Variants of a minibinder against a fungal general stress protein

The binder covers a surface of helices, strands and loops, mixing charged and nonpolar side chains, on a fungal general stress protein with an FMN-binding split barrel domain.

Target sequence: MSSTINTSTGNQSVDPYKSKSAEDPPLEQKIEDLVDFISETKYGMLTTKMSDSDLLTSRCMALAGKEHGGIDLIFHTNLFAGKTLDLSVHPQETNMSFLDQVTGSWASISGTAHIIADQETVQKYYTPTLAAWLGDLGDGVHDGGPTDPRIGVIRLEAKLATYSLARRGMFGRAVETIKSAAKGDVAVVNSIRELSTEELAEWRRSHK

Starting binder, 72 residues: DDGLTDEERYERAKREFEAALEAFLRRKGRNTPRSKERFRAAFEAEIAENGPKRFSVDGFFAQFEDMFTKFR

The two are predicted to dock like this:
Amino acid sequence: MSSTINTSTGNQSVDPYKSKSAEDPPLEQKIEDLVDFISETKYGMLTTKMSDSDLLTSRCMALAGKEHGGIDLIFHTNLFAGKTLDLSVHPQETNMSFLDQVTGSWASISGTAHIIADQETVQKYYTPTLAAWLGDLGDGVHDGGPTDPRIGVIRLEAKLATYSLARRGMFGRAVETIKSAAKGDVAVVNSIRELSTEELAEWRRSHK
Amino acid sequence: DDGLTDEERYERAKREFEAALEAFLRRKGRNTPRSKERFRAAFEAEIAENGPKRFSVDGFFAQFEDMFTKFR
């Protein structure tokens, strides 16, 4: 890792892994690769800040939808759950992360959470999964159906994303990358990419 | 690739789902026919949306671990 990278150009990182990672691709490619990964992975960990302490908590969430070209992530929530209160109090302290343990690919998405409860949005994303999750409380109101007042939607507005995607090896390419690492070169198996707040804002403006 | 048809992948996913369903619902105190129907519908919706190839029974049930909790 260390100091094998030449940084004499002033534009190169001294970290050989960063210097040998894929070039910073065009914005469209960076977005599409991220969106494909999170859509395929589907399940991740949503981290929130507690409303009543400085602690963070996490739980598994299933991606329920995507908006604005894939960078605003949709999840279901129970409006009366503790995480929904936490997000209402600390909307800007939210992270969603994904890990594909088979390939080692991962993504970390920080952003601002918006809790949405209007009926149009709730109906748009309603699925049988919500009925299973909510259950029927037996009072004729909280029955897990589309009008159940427990139903809310989290829209996570991505403000920064960092991710690393393994190249899915076609035979030969994966082997060549591994052989390069064995010879002491930094392997280009996974590249680390970043989407800045400015890049995400630009994408969002052009993708409704 | 696992060499299975989508029908075979579905049958495997369904078996894994059914094998886990009752234990999950008993642990949550919700082992009722209505809950089973709802979870079966959720399973079918998952398969219809995402296909059977990447179905993970553990991932599927993990999203329900905090059902109805007031806290976190």
């Amino acid at each position: 890792m260390s100091s094998t990278i030449n940084t004499s150009t002033g534009n190169q990182s001294v970290d050989p892994y960063k210097s040998k990672s894929a070039e910073d691709p065009p914005l469209e490619q960076k977005i599409e690769d991220l969106v494909d990964f999170i859509s395929e992975t589907k399940y991740g960990m949503l981290t929130t800040k507690m409303s009543d302490s400085d602690l963070l908590t996490s739980r598994c969430m299933a991606l329920a939808g995507k908006e604005h070209g894939g960078i605003d992530l949709i999840f279901h929530t129970n409006l009366f759950a503790g995480k929904t209160l936490d997000l209402s109090v600390h909307p800007q302290e939210t992270n969603m992360s994904f890990l594909d343990q088979v390939t080692g690919s991962w993504a970390s998405i920080s952003g601002t959470a918006h809790i949405i409860a209007d009926q149009e949005t709730v109906q748009k994303y309603y699925t049988p999964t919500l009925a299973a999750w909510l259950g029927d409380l037996g009072d004729g109101v909280h029955d897990g159906g589309p009008t159940d007042p427990r139903i809310g939607v989290i829209r996570l507005e991505a403000k920064l994303a960092t991710y690393s995607l393994a190249r899915r090896g076609m035979f030969g390419r994966a082997v060549e990358t591994i052989k390069s690492a064995a010879k002491g070169d930094v392997a280009v198996v996974n590249s680390i990419r970043e989407l800045s707040t400015e890049e995400l804002a630009e994408w969002r403006r052009s993708h409704k | 690739d696992d060499g299975l048809t989508d029908e075979e992948r579905y049958e495997r996913a369904k078996r894994e789902f059914e094998a886990a369903l009752e234990a999950f619902l008993r642990r949550k105190g919700r082992n009722t026919p209505r809950s089973k129907e709802r979870f079966r519908a959720a399973f079918e919706a998952e398969i219809a949306e995402n296909g059977p190839k990447r179905f993970s029974v553990d991932g599927f049930f993990a999203q329900f671990e905090d059902m109805f909790t007031k806290f976190r």

Nothing here is measured; all structures and outcomes are computed. Each design makes swaps in the current lead, initially the starting binder, and is compared with it.

The first design combines Ala42→Trp and Asp66→Trp. Ala42, on binder helix 2, rests against target Thr129, while loop residue Asp66 forms a salt bridge with target Lys83. Predicted affinity is far lower, and the binder cannot be placed reliably. Crowding, the lost charge pair or both may be responsible.

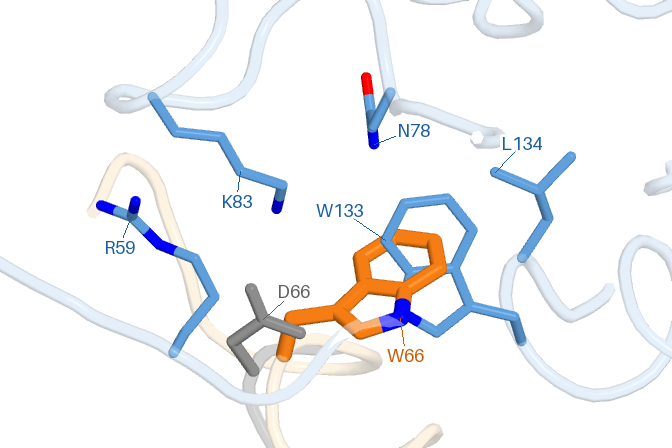
Asp66→Trp overlaid on the earlier pose near target Arg59 and Lys83, with the old side chain gray, the new one orange and target residues blue. These views use one predicted model apiece and draw its polar contacts as dashes; the text counts only contacts that most of the models share.

Ala42→Thr changes only the alanine against target Thr129. Computed binding goes down, with no dependable pose. A branched, polar side chain may fit poorly where a methyl group sits close to the target helix.

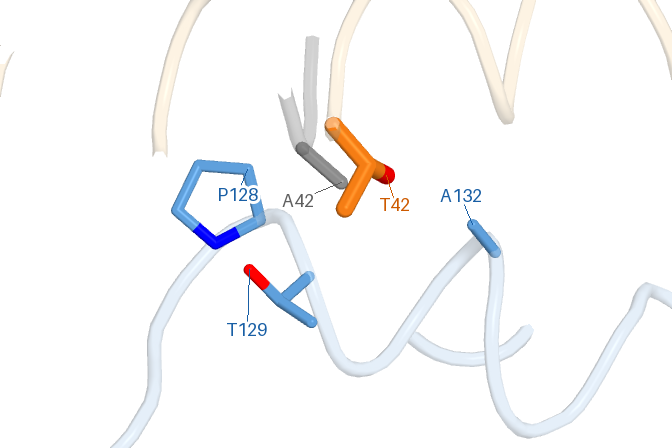
Ala42→Thr beside target Pro128, Thr129 and Ala132.

Arg54→Lys alters a loop residue that lies against target Glu40, hydrogen-bonds to its backbone and pairs with target Asp100. Predicted affinity is about the same, and the lead keeps arginine. Lysine forms a salt bridge with Glu40 instead, and binder Gln63 gains a hydrogen bond to target Tyr43. Either positive residue seems to suit this acidic patch.

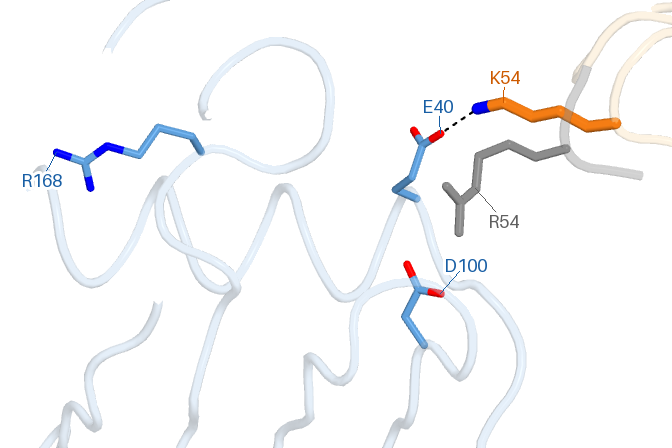
Arg54→Lys with target Glu40, Asp100 and Arg168.

Glu46→Leu comes with Asp66→His. Glu46, on helix 2, forms a salt bridge with target Lys42 and a hydrogen bond with target Tyr43; Asp66 pairs with target Lys83. Computed binding goes down sharply, leaving the pose uncertain. Removing both acidic partners of the target's lysines is a plausible cause, though their shares cannot be separated.

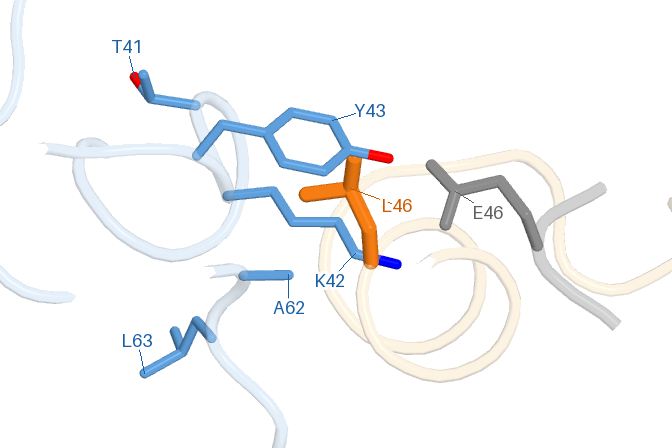
Glu46→Leu overlaid on the earlier pose, near target Lys42 and Tyr43.

Asn50→Leu replaces a helix 2 residue that only grazes target Lys42. Predicted affinity is much higher, and this design becomes the current lead. Leucine settles against target Glu40 and Lys42, probably covering the nonpolar stems of their side chains better than asparagine can. Elsewhere, binder Arg30 gains a hydrogen bond to the backbone of target Leu134, and binder Glu46 gains one to target Thr129.

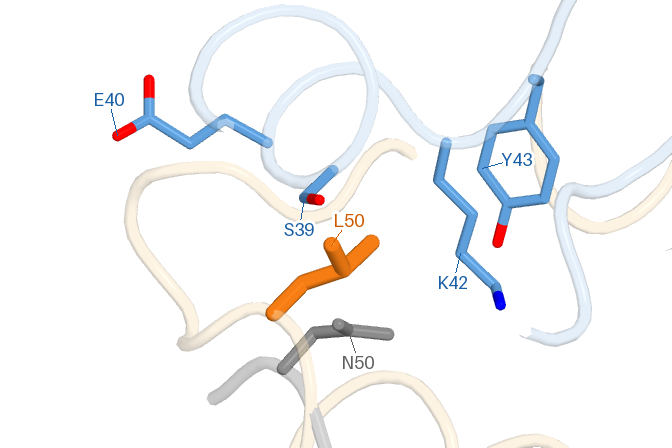
Asn50→Leu beside target Glu40 and Lys42.

The next design carries Phe39→Tyr on helix 2 and Phe64→Leu on helix 3. Both phenylalanines touch target Ala132, and Phe64 also meets target Thr129 and Trp133. Computed binding goes down steeply. Tyrosine adds a hydrogen bond to the Ala132 backbone, but leucine reaches only Trp133, the binder shifts, and its Glu46 loses the bond to target Tyr43. The missing ring at 64 may matter, although neither swap is isolated.

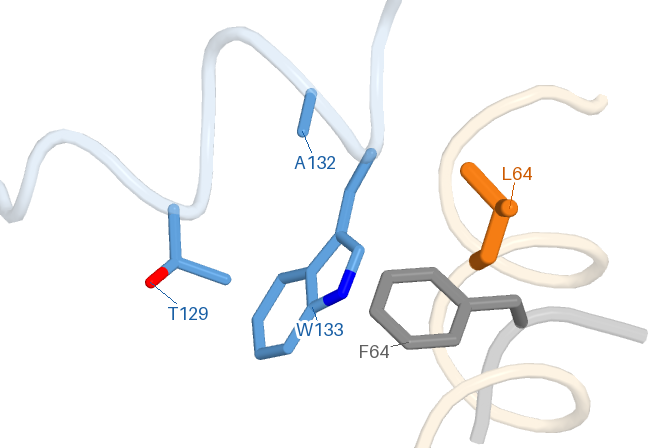
Phe64→Leu with target Thr129, Ala132 and Trp133.

Gly59→Met and Phe68→Pro change a helix 3 glycine that brushes target Tyr43 and a loop residue with no lasting target contact. Computed binding goes up, and both swaps join the current lead. Methionine lies on Tyr43, and proline meets target Asn78, Trp133 and Leu134. Binder Arg30 adds backbone hydrogen bonds to target Ala132 and Trp133, though binder Arg72 loses its salt bridge with target Asp52. Proline may stiffen the loop in a useful shape, but either swap could supply the gain.

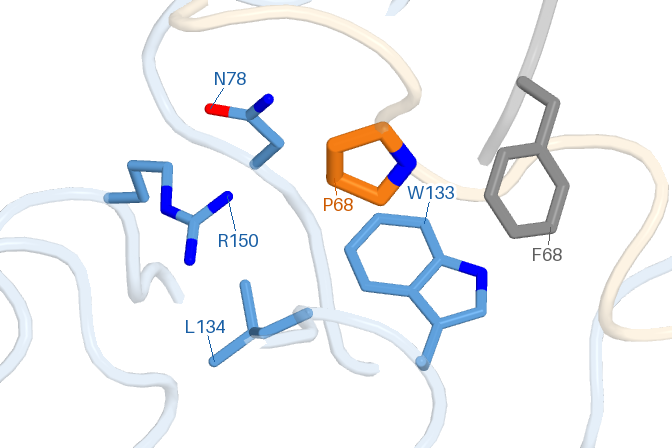
Phe68→Pro near target Asn78, Trp133 and Leu134, with the old binder overlaid on the new pose.

Phe64→Leu is next paired with Met67→Phe. Phe64 spans target Thr129, Ala132 and Trp133, and loop residue Met67 leans on that same tryptophan. Predicted affinity is far lower. The new phenylalanine reaches target His76, Thr77, Trp133 and Leu134, but leucine keeps only Trp133, and binder Pro68 leaves target Asn78. A ring at 67 apparently cannot replace the one at 64, and may itself displace the loop.

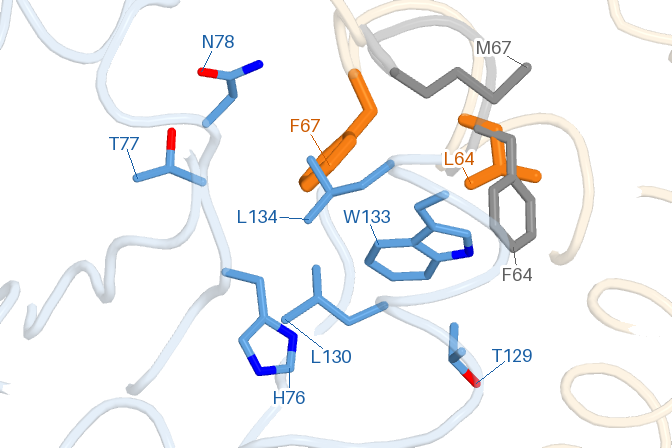
Met67→Phe and Phe64→Leu among target His76, Thr77, Thr129, Trp133 and Leu134.

Arg30→Trp accompanies Glu46→Leu. Loop residue Arg30 hydrogen-bonds to the target backbone from Ala132 to Leu134, while Glu46 touches target Lys42 and bonds to target Tyr43 and Thr129. Computed binding goes down heavily, and no trustworthy pose emerges. Neither replacement can reproduce the original polar network, which probably explains the loss.

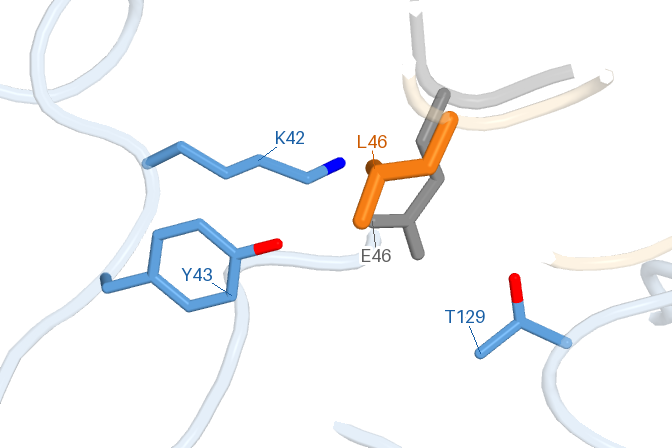
Glu46→Leu with target Lys42, Tyr43 and Thr129.

Arg38→Asn and Ala62→Trp follow. Arg38, on helix 2, touches target Ala131 and Ala132 and bonds to the backbones of target Ala131 and Asp143; binder Ala62, on helix 3, scarcely reaches target Cys60. Predicted affinity is lower. Asparagine still touches both target alanines but loses the hydrogen bonds, probably for lack of reach. Tryptophan rests on Cys60, with its own effect unknown.

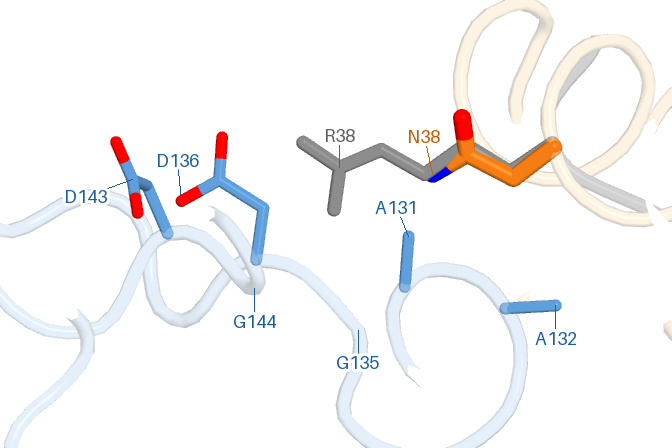
Arg38→Asn near target Ala131, Ala132 and Asp143.

Glu46→Trp and Ala62→Met replace the glutamate bonded to target Tyr43 and Thr129 and the alanine near target Cys60. The pair gives much lower predicted affinity and an unresolved pose. A bulky ring in the glutamate's polar site is a likely cause.

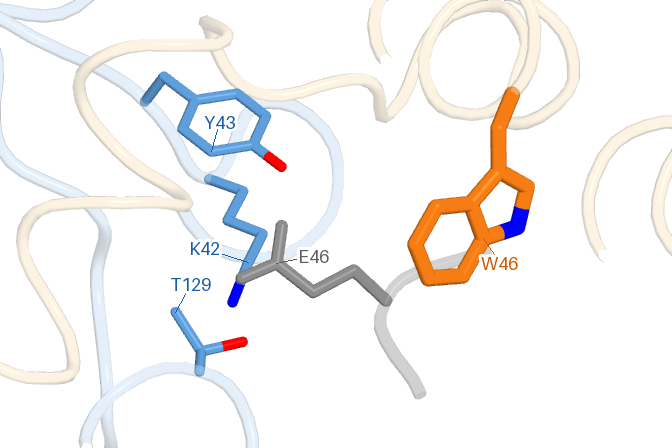
Glu46→Trp overlaid on the earlier pose, with target Lys42, Tyr43 and Thr129.

Glu46→Trp is then made alone, at the same site among target Lys42, Tyr43 and Thr129. Again computed binding goes far down, with no reliable placement. This swap is therefore sufficient for a large loss, presumably through missing carboxylate hydrogen bonds, excess bulk or both.

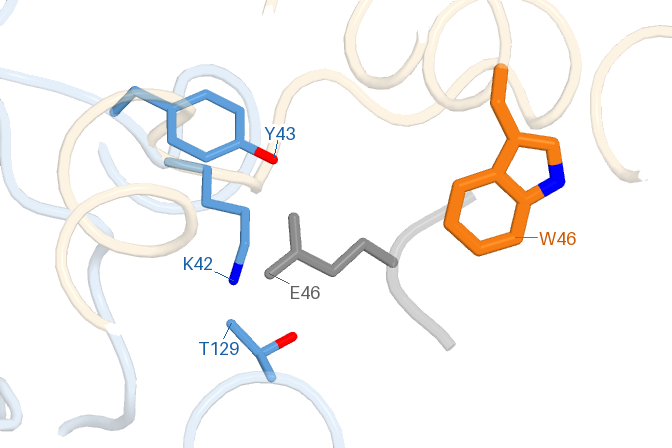
The single Glu46→Trp swap overlaid on the earlier pose, beside target Lys42, Tyr43 and Thr129.

Arg34→Lys changes the helix 2 residue that forms a salt bridge with target Asp136. Computed binding holds steady, and the lead is unchanged. Lysine keeps both the packing and the bridge, suggesting that arginine's particular shape is unnecessary here.

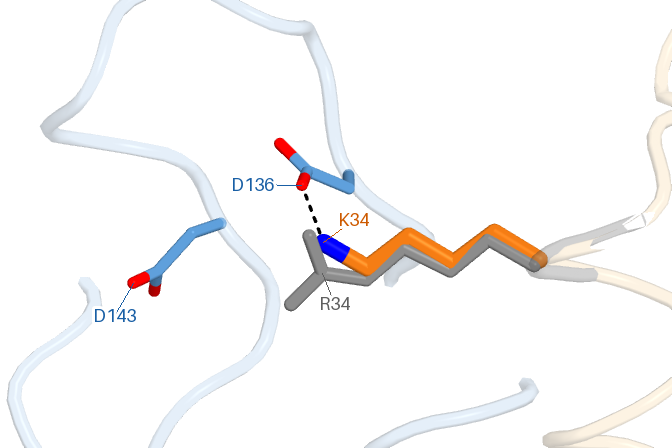
Arg34→Lys with target Asp136 and Asp143.

Met59→Asn exchanges the side chain lying on target Tyr43. Predicted affinity hardly moves, so methionine stays. Asparagine also meets the tyrosine, and binder Glu49 and Ala62 pick up contacts with target Lys42 and Cys60, respectively. This tolerance hints that the earlier gain owes little to methionine specifically.

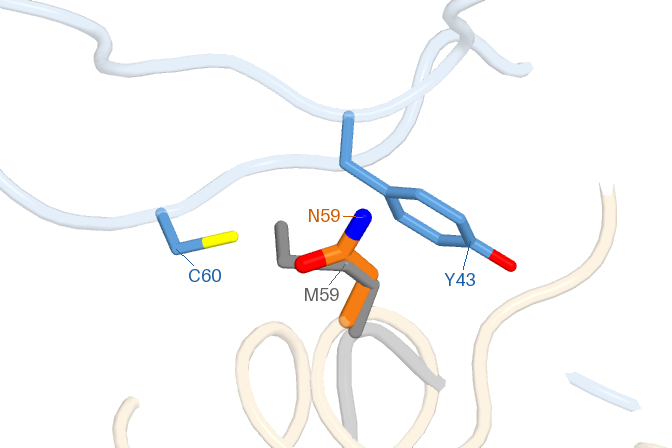
Met59→Asn beside target Tyr43 and Cys60.

Glu22→Asp on helix 1 and Phe71→Glu in the tail alter residues with no persistent target contact. Computed binding is essentially unchanged, and neither is kept. Asp22 stays out of the interface, while Glu71 touches target Leu137 without evident benefit.

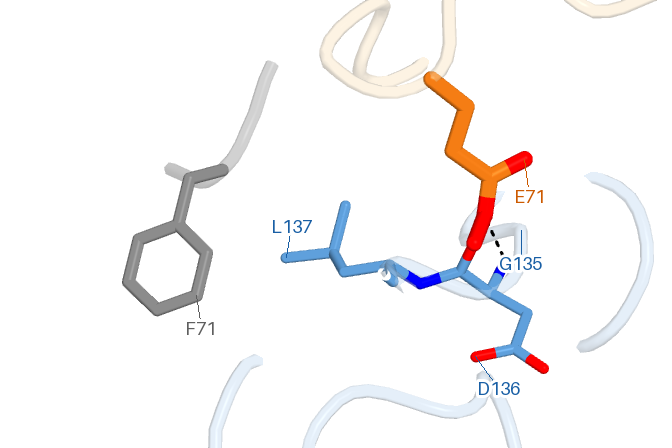
Phe71→Glu near target Gly135, Asp136 and Leu137, with the old binder overlaid on the new pose.

Met67→Trp replaces the loop methionine resting on target Trp133. Predicted affinity is much lower. Tryptophan touches target Ala132, Trp133 and Leu134, but binder Pro68 loses target Asn78 and Trp133, and binder Arg30 loses its bond to Leu134. The large ring seems to win contacts at its neighbors' expense, echoing the design with phenylalanine here.

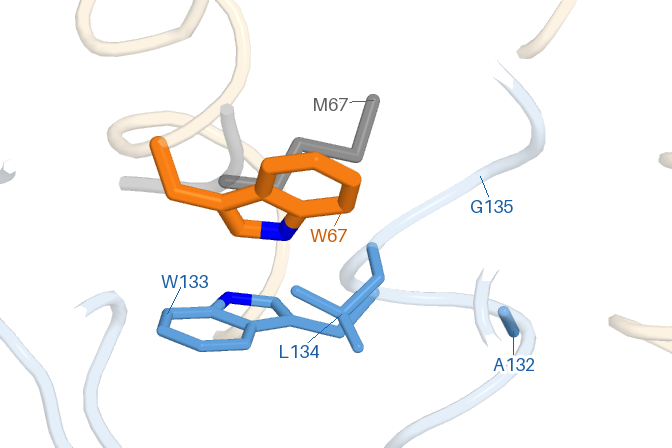
Met67→Trp with target Ala132, Trp133 and Leu134.

Asp1→Leu changes the binder's first residue, which has no stable contact with the target. Computed binding stays level, and the swap is not carried forward. Binder Ala62 gains contact with target Cys60, but leucine remains outside the interface, consistent with the neutral result.

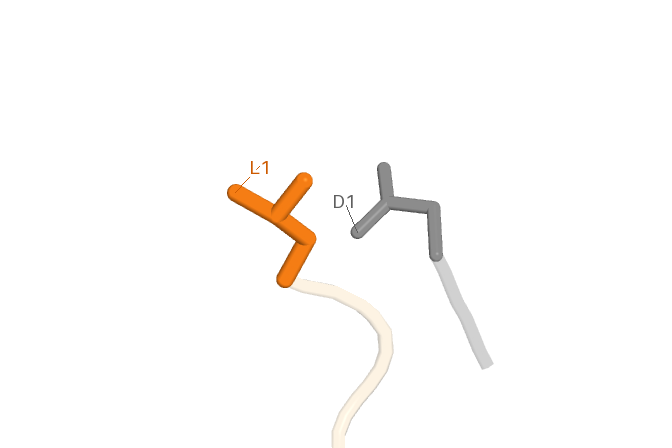
Asp1→Leu, with the old binder overlaid on the new pose and no target residue near enough to draw.

Ala42→Val revisits the helix 2 alanine against target Thr129. Computed binding goes down sharply. Valine touches target Pro128 as well as Thr129, but binder Glu46 loses its packing and hydrogen bond with Thr129. Extra bulk probably wedges the helices apart, which also fits the designs with threonine and tryptophan here.

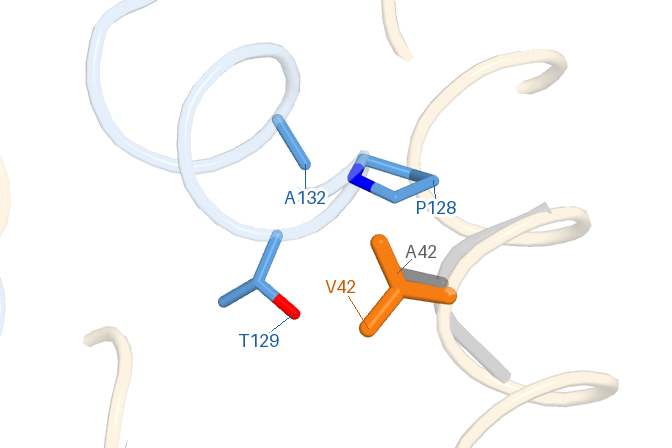
Ala42→Val beside target Pro128, Thr129 and Ala132.

The best design overall carries Asn50→Leu, Gly59→Met and Phe68→Pro. Its predicted affinity is far higher than the starting binder's, and its interface is modelled with confidence.

Final sequence: DDGLTDEERYERAKREFEAALEAFLRRKGRNTPRSKERFRAAFEAEIAELGPKRFSVDMFFAQFEDMPTKFR

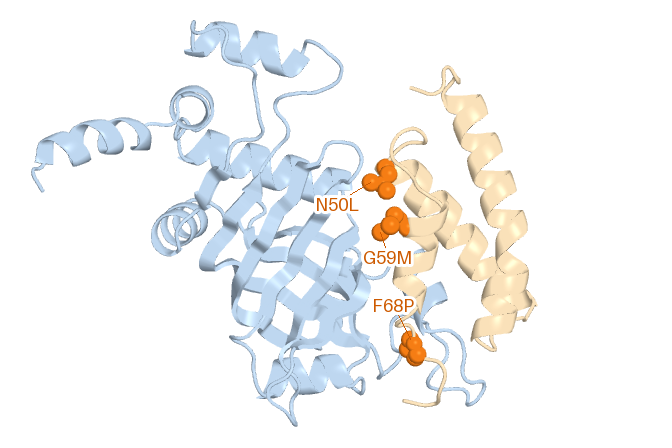
The final complex, with the target pale blue, the binder pale orange and side chains that differ from the start as orange spheres.

The predictions favor a close fit around the target helix from Pro128 to Leu134. On the binder, that means a small alanine at 42, a hydrogen-bonding glutamate at 46 and a flexible methionine at 67. Paired swaps suggest, less directly, phenylalanine at 64, proline at 68, arginines at 30 and 38 to reach the target backbone, and aspartate at 66 opposite target Lys83. Beside target Lys42, nonpolar leucine at binder position 50 is strongly preferred to asparagine. Binder positions 34 and 54 accept arginine or lysine against acidic partners, and 59 accepts methionine or asparagine. The changes to avoid are added bulk at 42, hydrophobic replacements at 46 and large rings at 67, even when the new side chain touches more of the target.